# Nanobody recognition of a Nocardia VCBS repeat-containing protein

The target was a VCBS repeat-containing protein from Nocardia, possibly a single domain of it: MVDPKELPAGPSAETVVAVGGWSARYARVLAIAGNGQHAFALVDTNGDGVEVDIDELFRDHDGRWLPGMSSGAGGSLVPAGHDAVCSVGYGEDWDGLRYAYGRGDRPGPGQVRVGGQRIAVTVEESGWWVWVRP

The starting nanobody was: QVQLVESGGGLVQAGGSLRLSCAASGYTSSIKSMGWYRQAPGKERELVAGINKNGDRTYYADSVKGRFTISRDNAKNTVYLQMNSLKPEDTAVYYCAAIVKDGGYYLYWGQGTQVTVSS

In silico complex, binder last:
């Protein structure tokens, strides 16, 4: 049995593509965030920057990632005009697990206010971030 | 703890129907979404259908849409999968799953029930 502290907090991009059934050739995973048991991924499903989906995954007891029973993209938020990191959307899955996603103008750590809560995020090289409640 | 016990699996001819049941026991007030996954020999476990706590939202895999119906009876803490127009490719072990909120969100599994669809 693997010590839970040794498991990655979230799936790899390759796992996201495989679990979601996306094109290994064309799909791009823009950002991933996991909390050890649940994850959300933002996927550009055909690589053109237009069709973007948010996928939910969860880890079973074997450490394997599986598709979540629900998937939700929250509504769009109008970004506050001066923040370098901004939310594009947020929501809850069917069970109340909160998530958010958005943009940033440079890769690396940042903070953003979502629904009255300040959260810490990591902007990916894509310019996108995803967050899931720890 | 929560325990999930599946029933209703078996052998059926193609075109036939089966109804799976999954009864939850233990600390059932913390159960949220429930659903069914399946695993065929040599394949990964896949999500078949899911239903939220209130029963007003459902998910179905494309391969089963129009043929399978998920429902739940919260008074009995039971989730059902009505499987109609069964095909040989539906042959698998079907696992009941439940999301339980207990400080965090945790996935619980039943032991599985075999469904075999003969041509």
């Amino acid at each position: 049995m693997v010590d839970p502290k040794e498991l990655p907090a979230g799936p790899s991009a390759e796992t996201v593509v495989a679990v979601g059934g996306w094109s290994a050739r064309y799909a791009r995973v823009l950002a991933i965030a996991g909390n050890g048991q649940h994850a959300f991924a933002l996927v550009d499903t055909n690589g053109d920057g237009v069709e973007v989906d948010i996928d939910e995954l969860f880890r079973d007891h074997d450490g394997r990632w599986l598709p979540g029973m629900s998937s939700g993209a929250g509504g769009s938020l109008v970004p506050a005009g001066h923040d370098a990191v901004c939310s594009v959307g947020y929501g809850e899955d069917w069970d109340g697990l909160r998530y958010a996603y958005g943009r940033g103008d440079r890769p690396g750590p940042g903070q953003v206010r979502v629904g009255g809560q300040r959260i810490a995020v990591t902007v990916e090289e894509s310019g996108w971030w995803v967050w899931v409640r720890p | 703890q929560v325990q999930l016990v599946e029933s209703g699996g078996g052998l059926v001819q193609a075109g036939g129907s089966l109804r799976l049941s999954c009864a939850a026991s233990g600390y059932t007030s913390s159960i949220k979404s429930m659903g069914w996954y399946r695993q065929a020999p040599g394949k990964e476990r896949e999500l078949v259908a899911g239903i939220n706590k209130n029963g007003d939202r459902t998910y179905y895999a494309d391969s089963v849409k129009g043929r399978f119906t998920i429902s739940r009876d919260n008074a009995k803490n039971t989730v059902y999968l009505q499987m109609n127009s069964l095909k040989p490719e539906d042959t698998a072990v079907y696992y009941c799953a439940a999301i339980v909120k207990d400080g965090g969100y945790y996935l619980y599994w039943g032991q599985g029930t075999q469904v075999t669809v003969s041509s």

Numbering runs sequentially along each chain and follows no antibody scheme. All structures and binding effects were computed rather than measured, and may be mistaken.

The site combined target strand residues, including Phe58, Asp60, Leu66 and Met69, with loops bearing Gln37, Trp94 and Asp95. The nanobody's CDR1 met Asp95, CDR2 lay against Trp94, and CDR3 and the framework covered the strands. Each candidate was made from the best design so far.

## Y105E and Y106F

These CDR3 mutations ranked worse than the start. Binder Tyr105 had packed against target His38, Asp95 and Leu97, and Tyr106 against Gln37. A carboxylate near Asp95 may have been unfavorable in this arrangement, but the candidate could not be placed reliably.

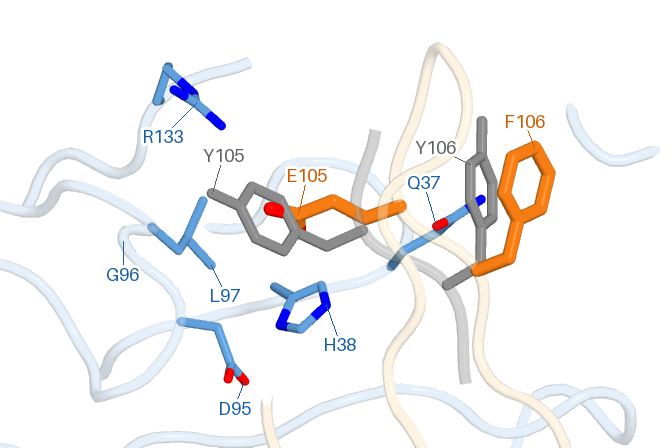
Y105E and Y106F are overlaid on the earlier pose, with old side chains gray, new ones orange, and target residues including Gln37, His38 and Asp95 blue. Dashes in these pictures mark polar contacts in a single prediction; the text goes by what most predictions agree on, which may be fewer bonds.

## I99L, Y105D and Y106A

Predicted affinity was lower with these mutations, and no dependable pose emerged. Binder Ile99 had touched target Met69 and Asp95. Reshaping it while removing both tyrosine rings probably sacrificed packing.

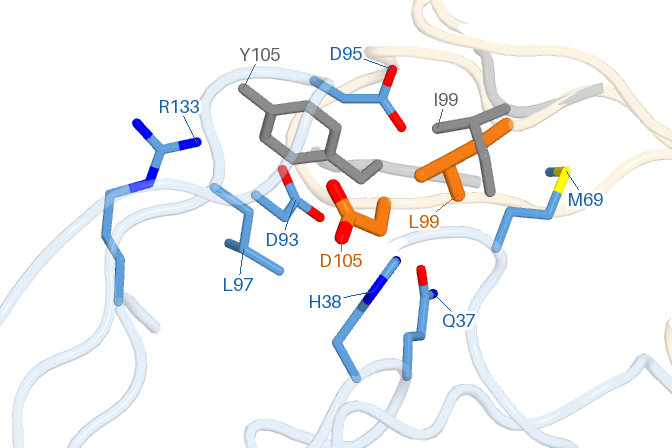
Y105D and I99L are overlaid on the earlier pose near target His38, Met69 and Asp95.

## K32R, T58V and Y59H

This candidate ranked better and became the best design so far. In CDR2, His59 kept the tyrosine's contact with target Trp94 and added Ser71, while Val58, like threonine, only grazed Trp94. CDR1 Arg32 lay against target Asp95 as lysine had, and framework Trp109 gained a hydrogen bond to target Asp60. The added contacts may have helped, although no mutation was tested alone.

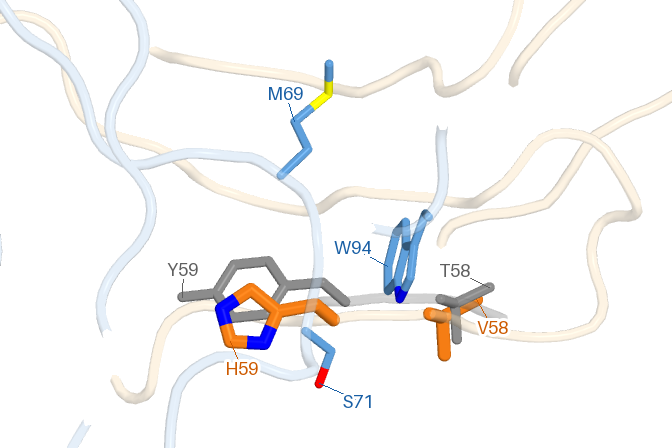
Y59H and T58V are shown with target Met69, Ser71 and Trp94.

## G35W, Y105E and Y106F

Together these mutations were predicted to stabilize the complex greatly, and they were carried forward. CDR1 Gly35 had scarcely reached target Met69, whereas Trp35 packed against Phe58, Met69 and Trp94. In CDR3, Glu105 exchanged the tyrosine's contacts around target Asp95 for backbone hydrogen bonds to Gln37 and His38. Binder Phe106 lay against target Gln37, Arg59 and Asp60, and binder Leu107 formed a main-chain hydrogen bond with Arg59. Framework Glu44 lost its salt bridge to target Arg64.

The same CDR3 pair had ranked worse in the starting design, so its effect apparently depended on context. The large indole plausibly filled a hydrophobic gap and favored a new CDR3 arrangement, though K32R, T58V and Y59H were also present.

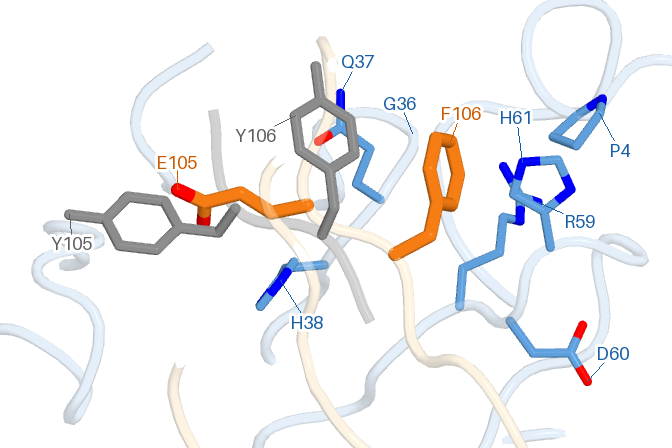
Y105E and Y106F are shown with target Gln37, His38, Arg59 and Asp60.

## R32K, W35G and F106Q

Predicted affinity was far lower for this combination, whose pose was uncertain. Glycine removed the indole that had met target Phe58, Met69 and Trp94, and glutamine replaced the ring beside target Arg59. These losses probably mattered more than the conservative exchange next to target Asp95.

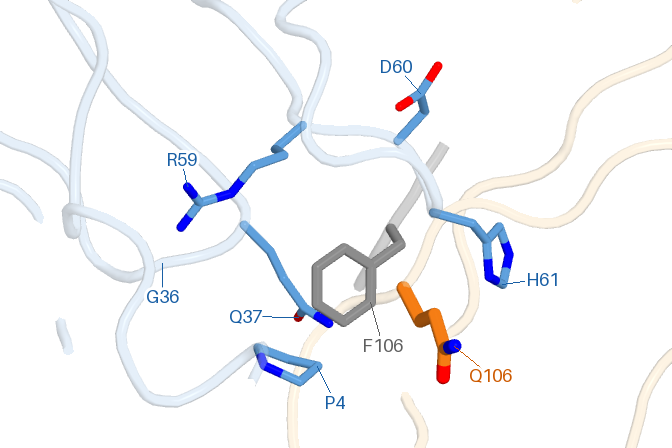
F106Q is shown with target Gln37, Arg59 and Asp60.

## G50N, I99F and L107T

This candidate ranked far worse and had no reliable pose. Binder Ile99 and Leu107 had both rested on target Phe58, with Leu107 also reaching Asp60 and Leu66. Threonine may have covered that surface poorly, while phenylalanine, or the asparagine near target Trp94, may have caused crowding.

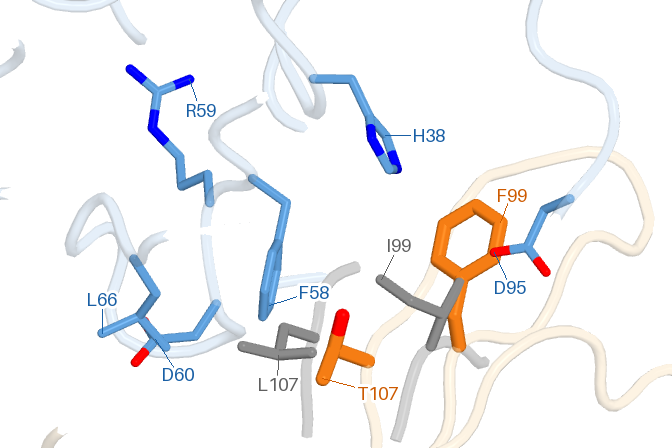
L107T and I99F are shown with target Phe58, Asp60 and Leu66.

## R32Y, I99L and F106E

These mutations were predicted to be strongly deleterious. They removed a positive charge beside target Asp95, reshaped the contact with Phe58 and put an acid where a ring had met Asp60. Poorer charge complementarity was plausible, but the new contacts could not be assigned.

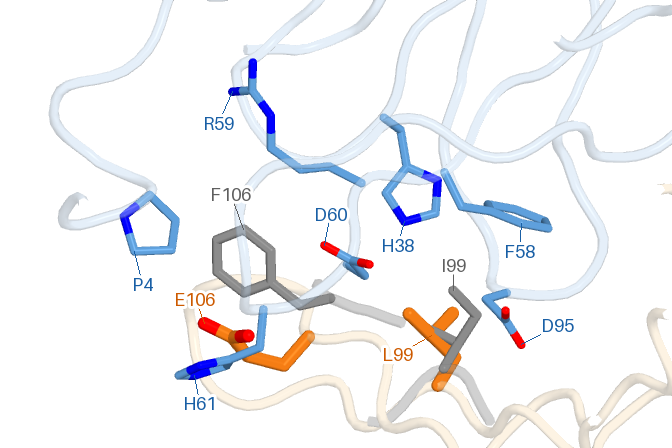
F106E and I99L are overlaid on the earlier pose near target Phe58, Arg59 and Asp60.

## V58W, I99Y and G104T

Enlarging these residues gave a far worse ranking and no trustworthy pose. Binder Val58 and Gly104 had only brushed target Trp94 and Gln37, respectively. Tyrosine may have been too bulky for Ile99's place against target Phe58, although either other mutation could have distorted a loop.

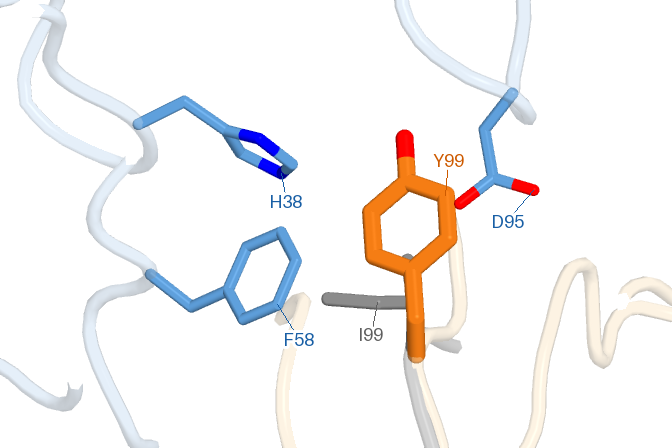
I99Y is overlaid on the earlier pose near target His38, Phe58 and Asp95.

## R32K and Y108T

Predicted affinity was higher with this pair, which was kept. The restored Lys32 packed against target Asp95, as arginine had, and added a hydrogen bond to its backbone. In CDR3, Thr108 largely gave up the tyrosine's contact with target His61. The new bond may have contributed, and the ring appeared dispensable.

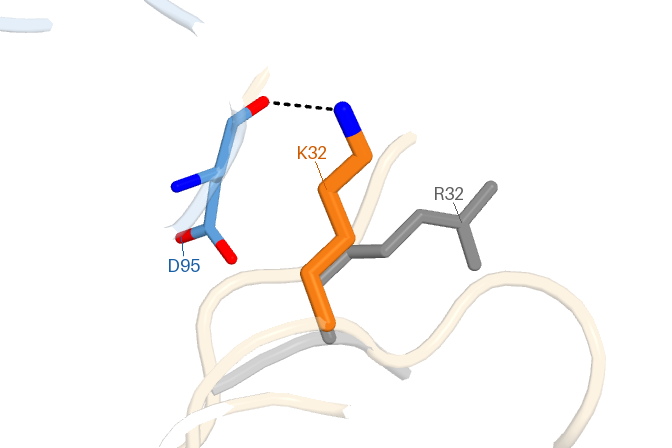
R32K is shown with target Asp95.

## G50D and I51D

These CDR2 mutations were predicted to destabilize the complex severely, and its geometry was left unresolved. Both original residues had made only marginal contact with target Trp94, so lost contacts explained little. Burying charges may instead have disturbed the nanobody's own packing.

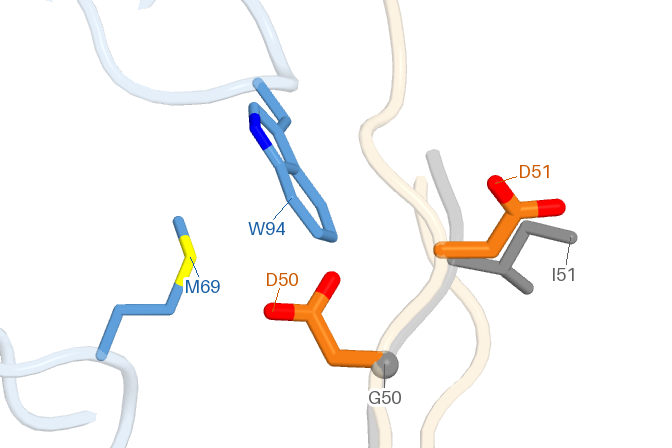
G50D and I51D are overlaid on the earlier pose near target Met69 and Trp94.

## K32Y and I99L

The pair ranked far worse. Binder Tyr32 still touched target Asp95 but lacked lysine's charge and hydrogen bond, and Leu99 left target Phe58 for His38 and Asp95. A new hydrogen bond from binder Lys101 to the Asp95 backbone apparently did not compensate.

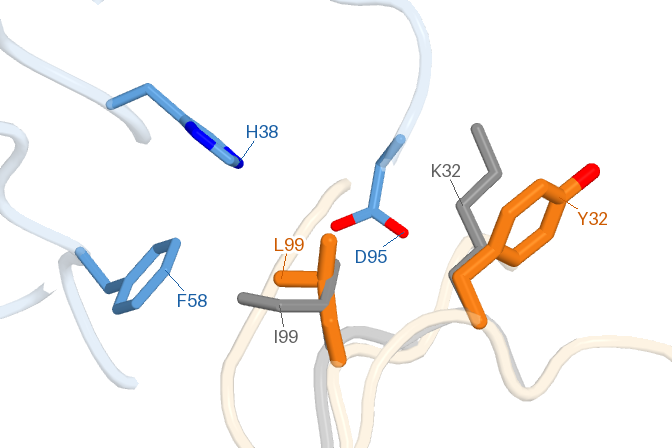
I99L and K32Y are shown with target His38, Phe58 and Asp95.

## N52M and H59F

This more hydrophobic CDR2 had far lower predicted affinity and could not be positioned with confidence. Binder Asn52 and His59 had both lain against target Trp94, with His59 also touching Met69. Their shape or polarity may have suited that surface better than added hydrophobicity.

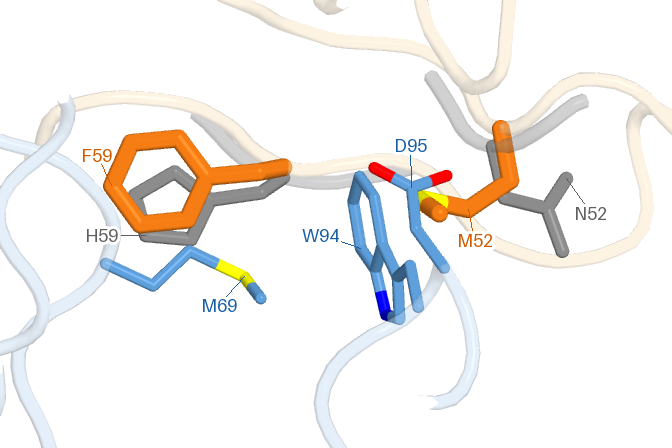
H59F and N52M are overlaid on the earlier pose near target Met69 and Trp94.

## I99P, E105T and L107N

A large destabilization was predicted for these CDR3 mutations. Pro99 and Asn107 no longer packed against target Phe58, and Thr105 lay against target His61. The backbone hydrogen bonds to target Gln37, His38 and Arg59 disappeared, suggesting that the loop had slipped out of register.

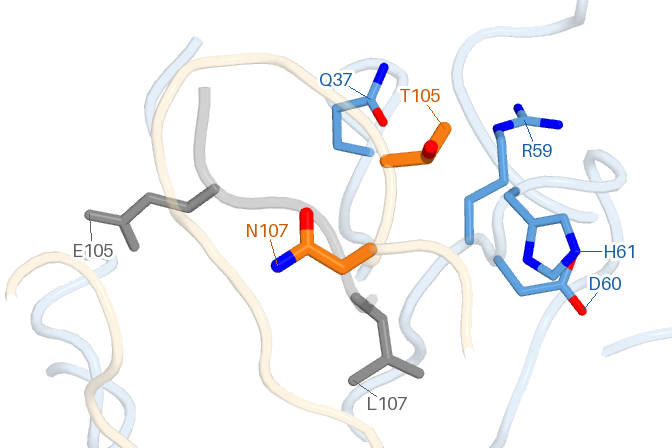
L107N and E105T are shown near target Gln37, Arg59 and His61, with the old binder overlaid on the new pose.

## W35G and E105Y

These reversions ranked far worse. Binder Tyr105 returned to target His38 and Asp95, while Gly35 lost the packing against Phe58 and Trp94. Binder Tyr37, Leu47 and Ile99 closed around target Met69, but seemingly could not replace the indole and the backbone bonds of Glu105.

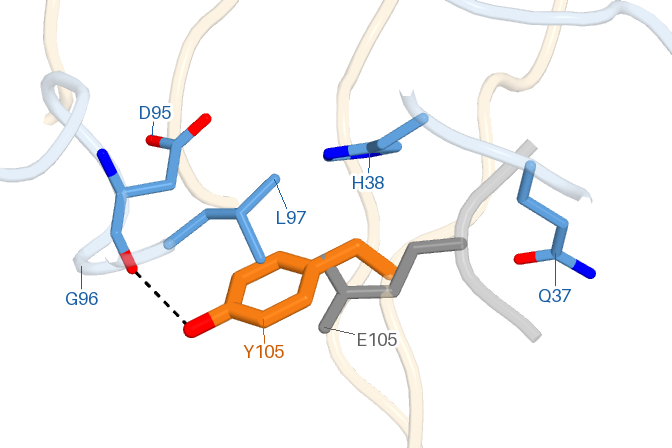
E105Y is shown with target Gln37, His38 and Asp95.

## H59Y and F106S

This pair was predicted to be highly deleterious. Binder Tyr59 retained histidine's contacts with target Met69 and Trp94. Ser106 merely skimmed target Gln37, whereas phenylalanine had covered Gln37, Arg59, Asp60 and His61, so losing that ring was the likelier cause.

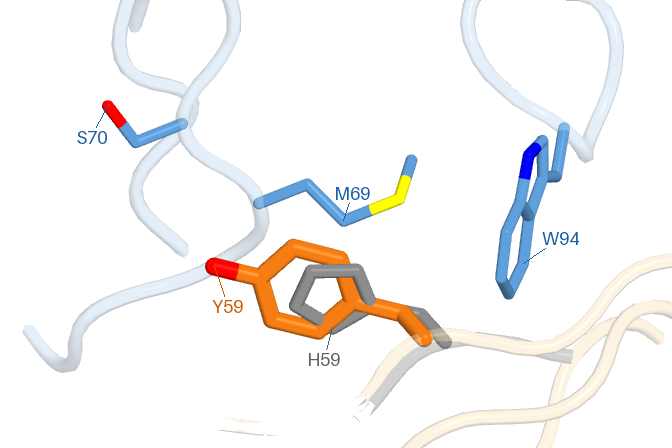
H59Y is shown with target Met69, Ser70 and Trp94.

## The final design and the target's preferences

The best design overall came from the R32K and Y108T candidate. It ranked far better than the start, had a confidently predicted interface, and carried G35W, T58V, Y59H, Y105E, Y106F and Y108T: QVQLVESGGGLVQAGGSLRLSCAASGYTSSIKSMWWYRQAPGKERELVAGINKNGDRVHYADSVKGRFTISRDNAKNTVYLQMNSLKPEDTAVYYCAAIVKDGGEFLTWGQGTQVTVSS

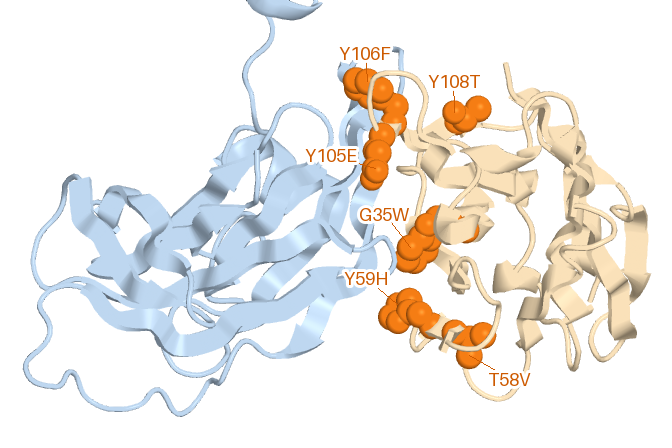
The final complex is shown with the target pale blue, the binder pale orange and side chains that differ from the start as orange spheres.

The predictions favored a hydrophobic center, with a large aromatic residue at binder position 35 against target Phe58, Met69 and Trp94, and aliphatic Ile99 and Leu107 against Phe58. Alongside Trp35, they favored an aromatic ring at 106 and backbone hydrogen bonds from binder residues 105 and 107 to target Gln37, His38 and Arg59. Around this center, binder Lys32 and Ser33 supplied hydrogen bonds to target Asp95, polar Asn52 and His59 bordered target Trp94, and framework Tyr37 and Trp109 covered target Leu66.

The predictions disfavored candidates that removed Trp35, replaced Ile99, made binder position 106 or 107 polar, put tyrosine at 32 or enlarged Gly50. Because every candidate combined mutations, these preferences for individual positions remained inferences.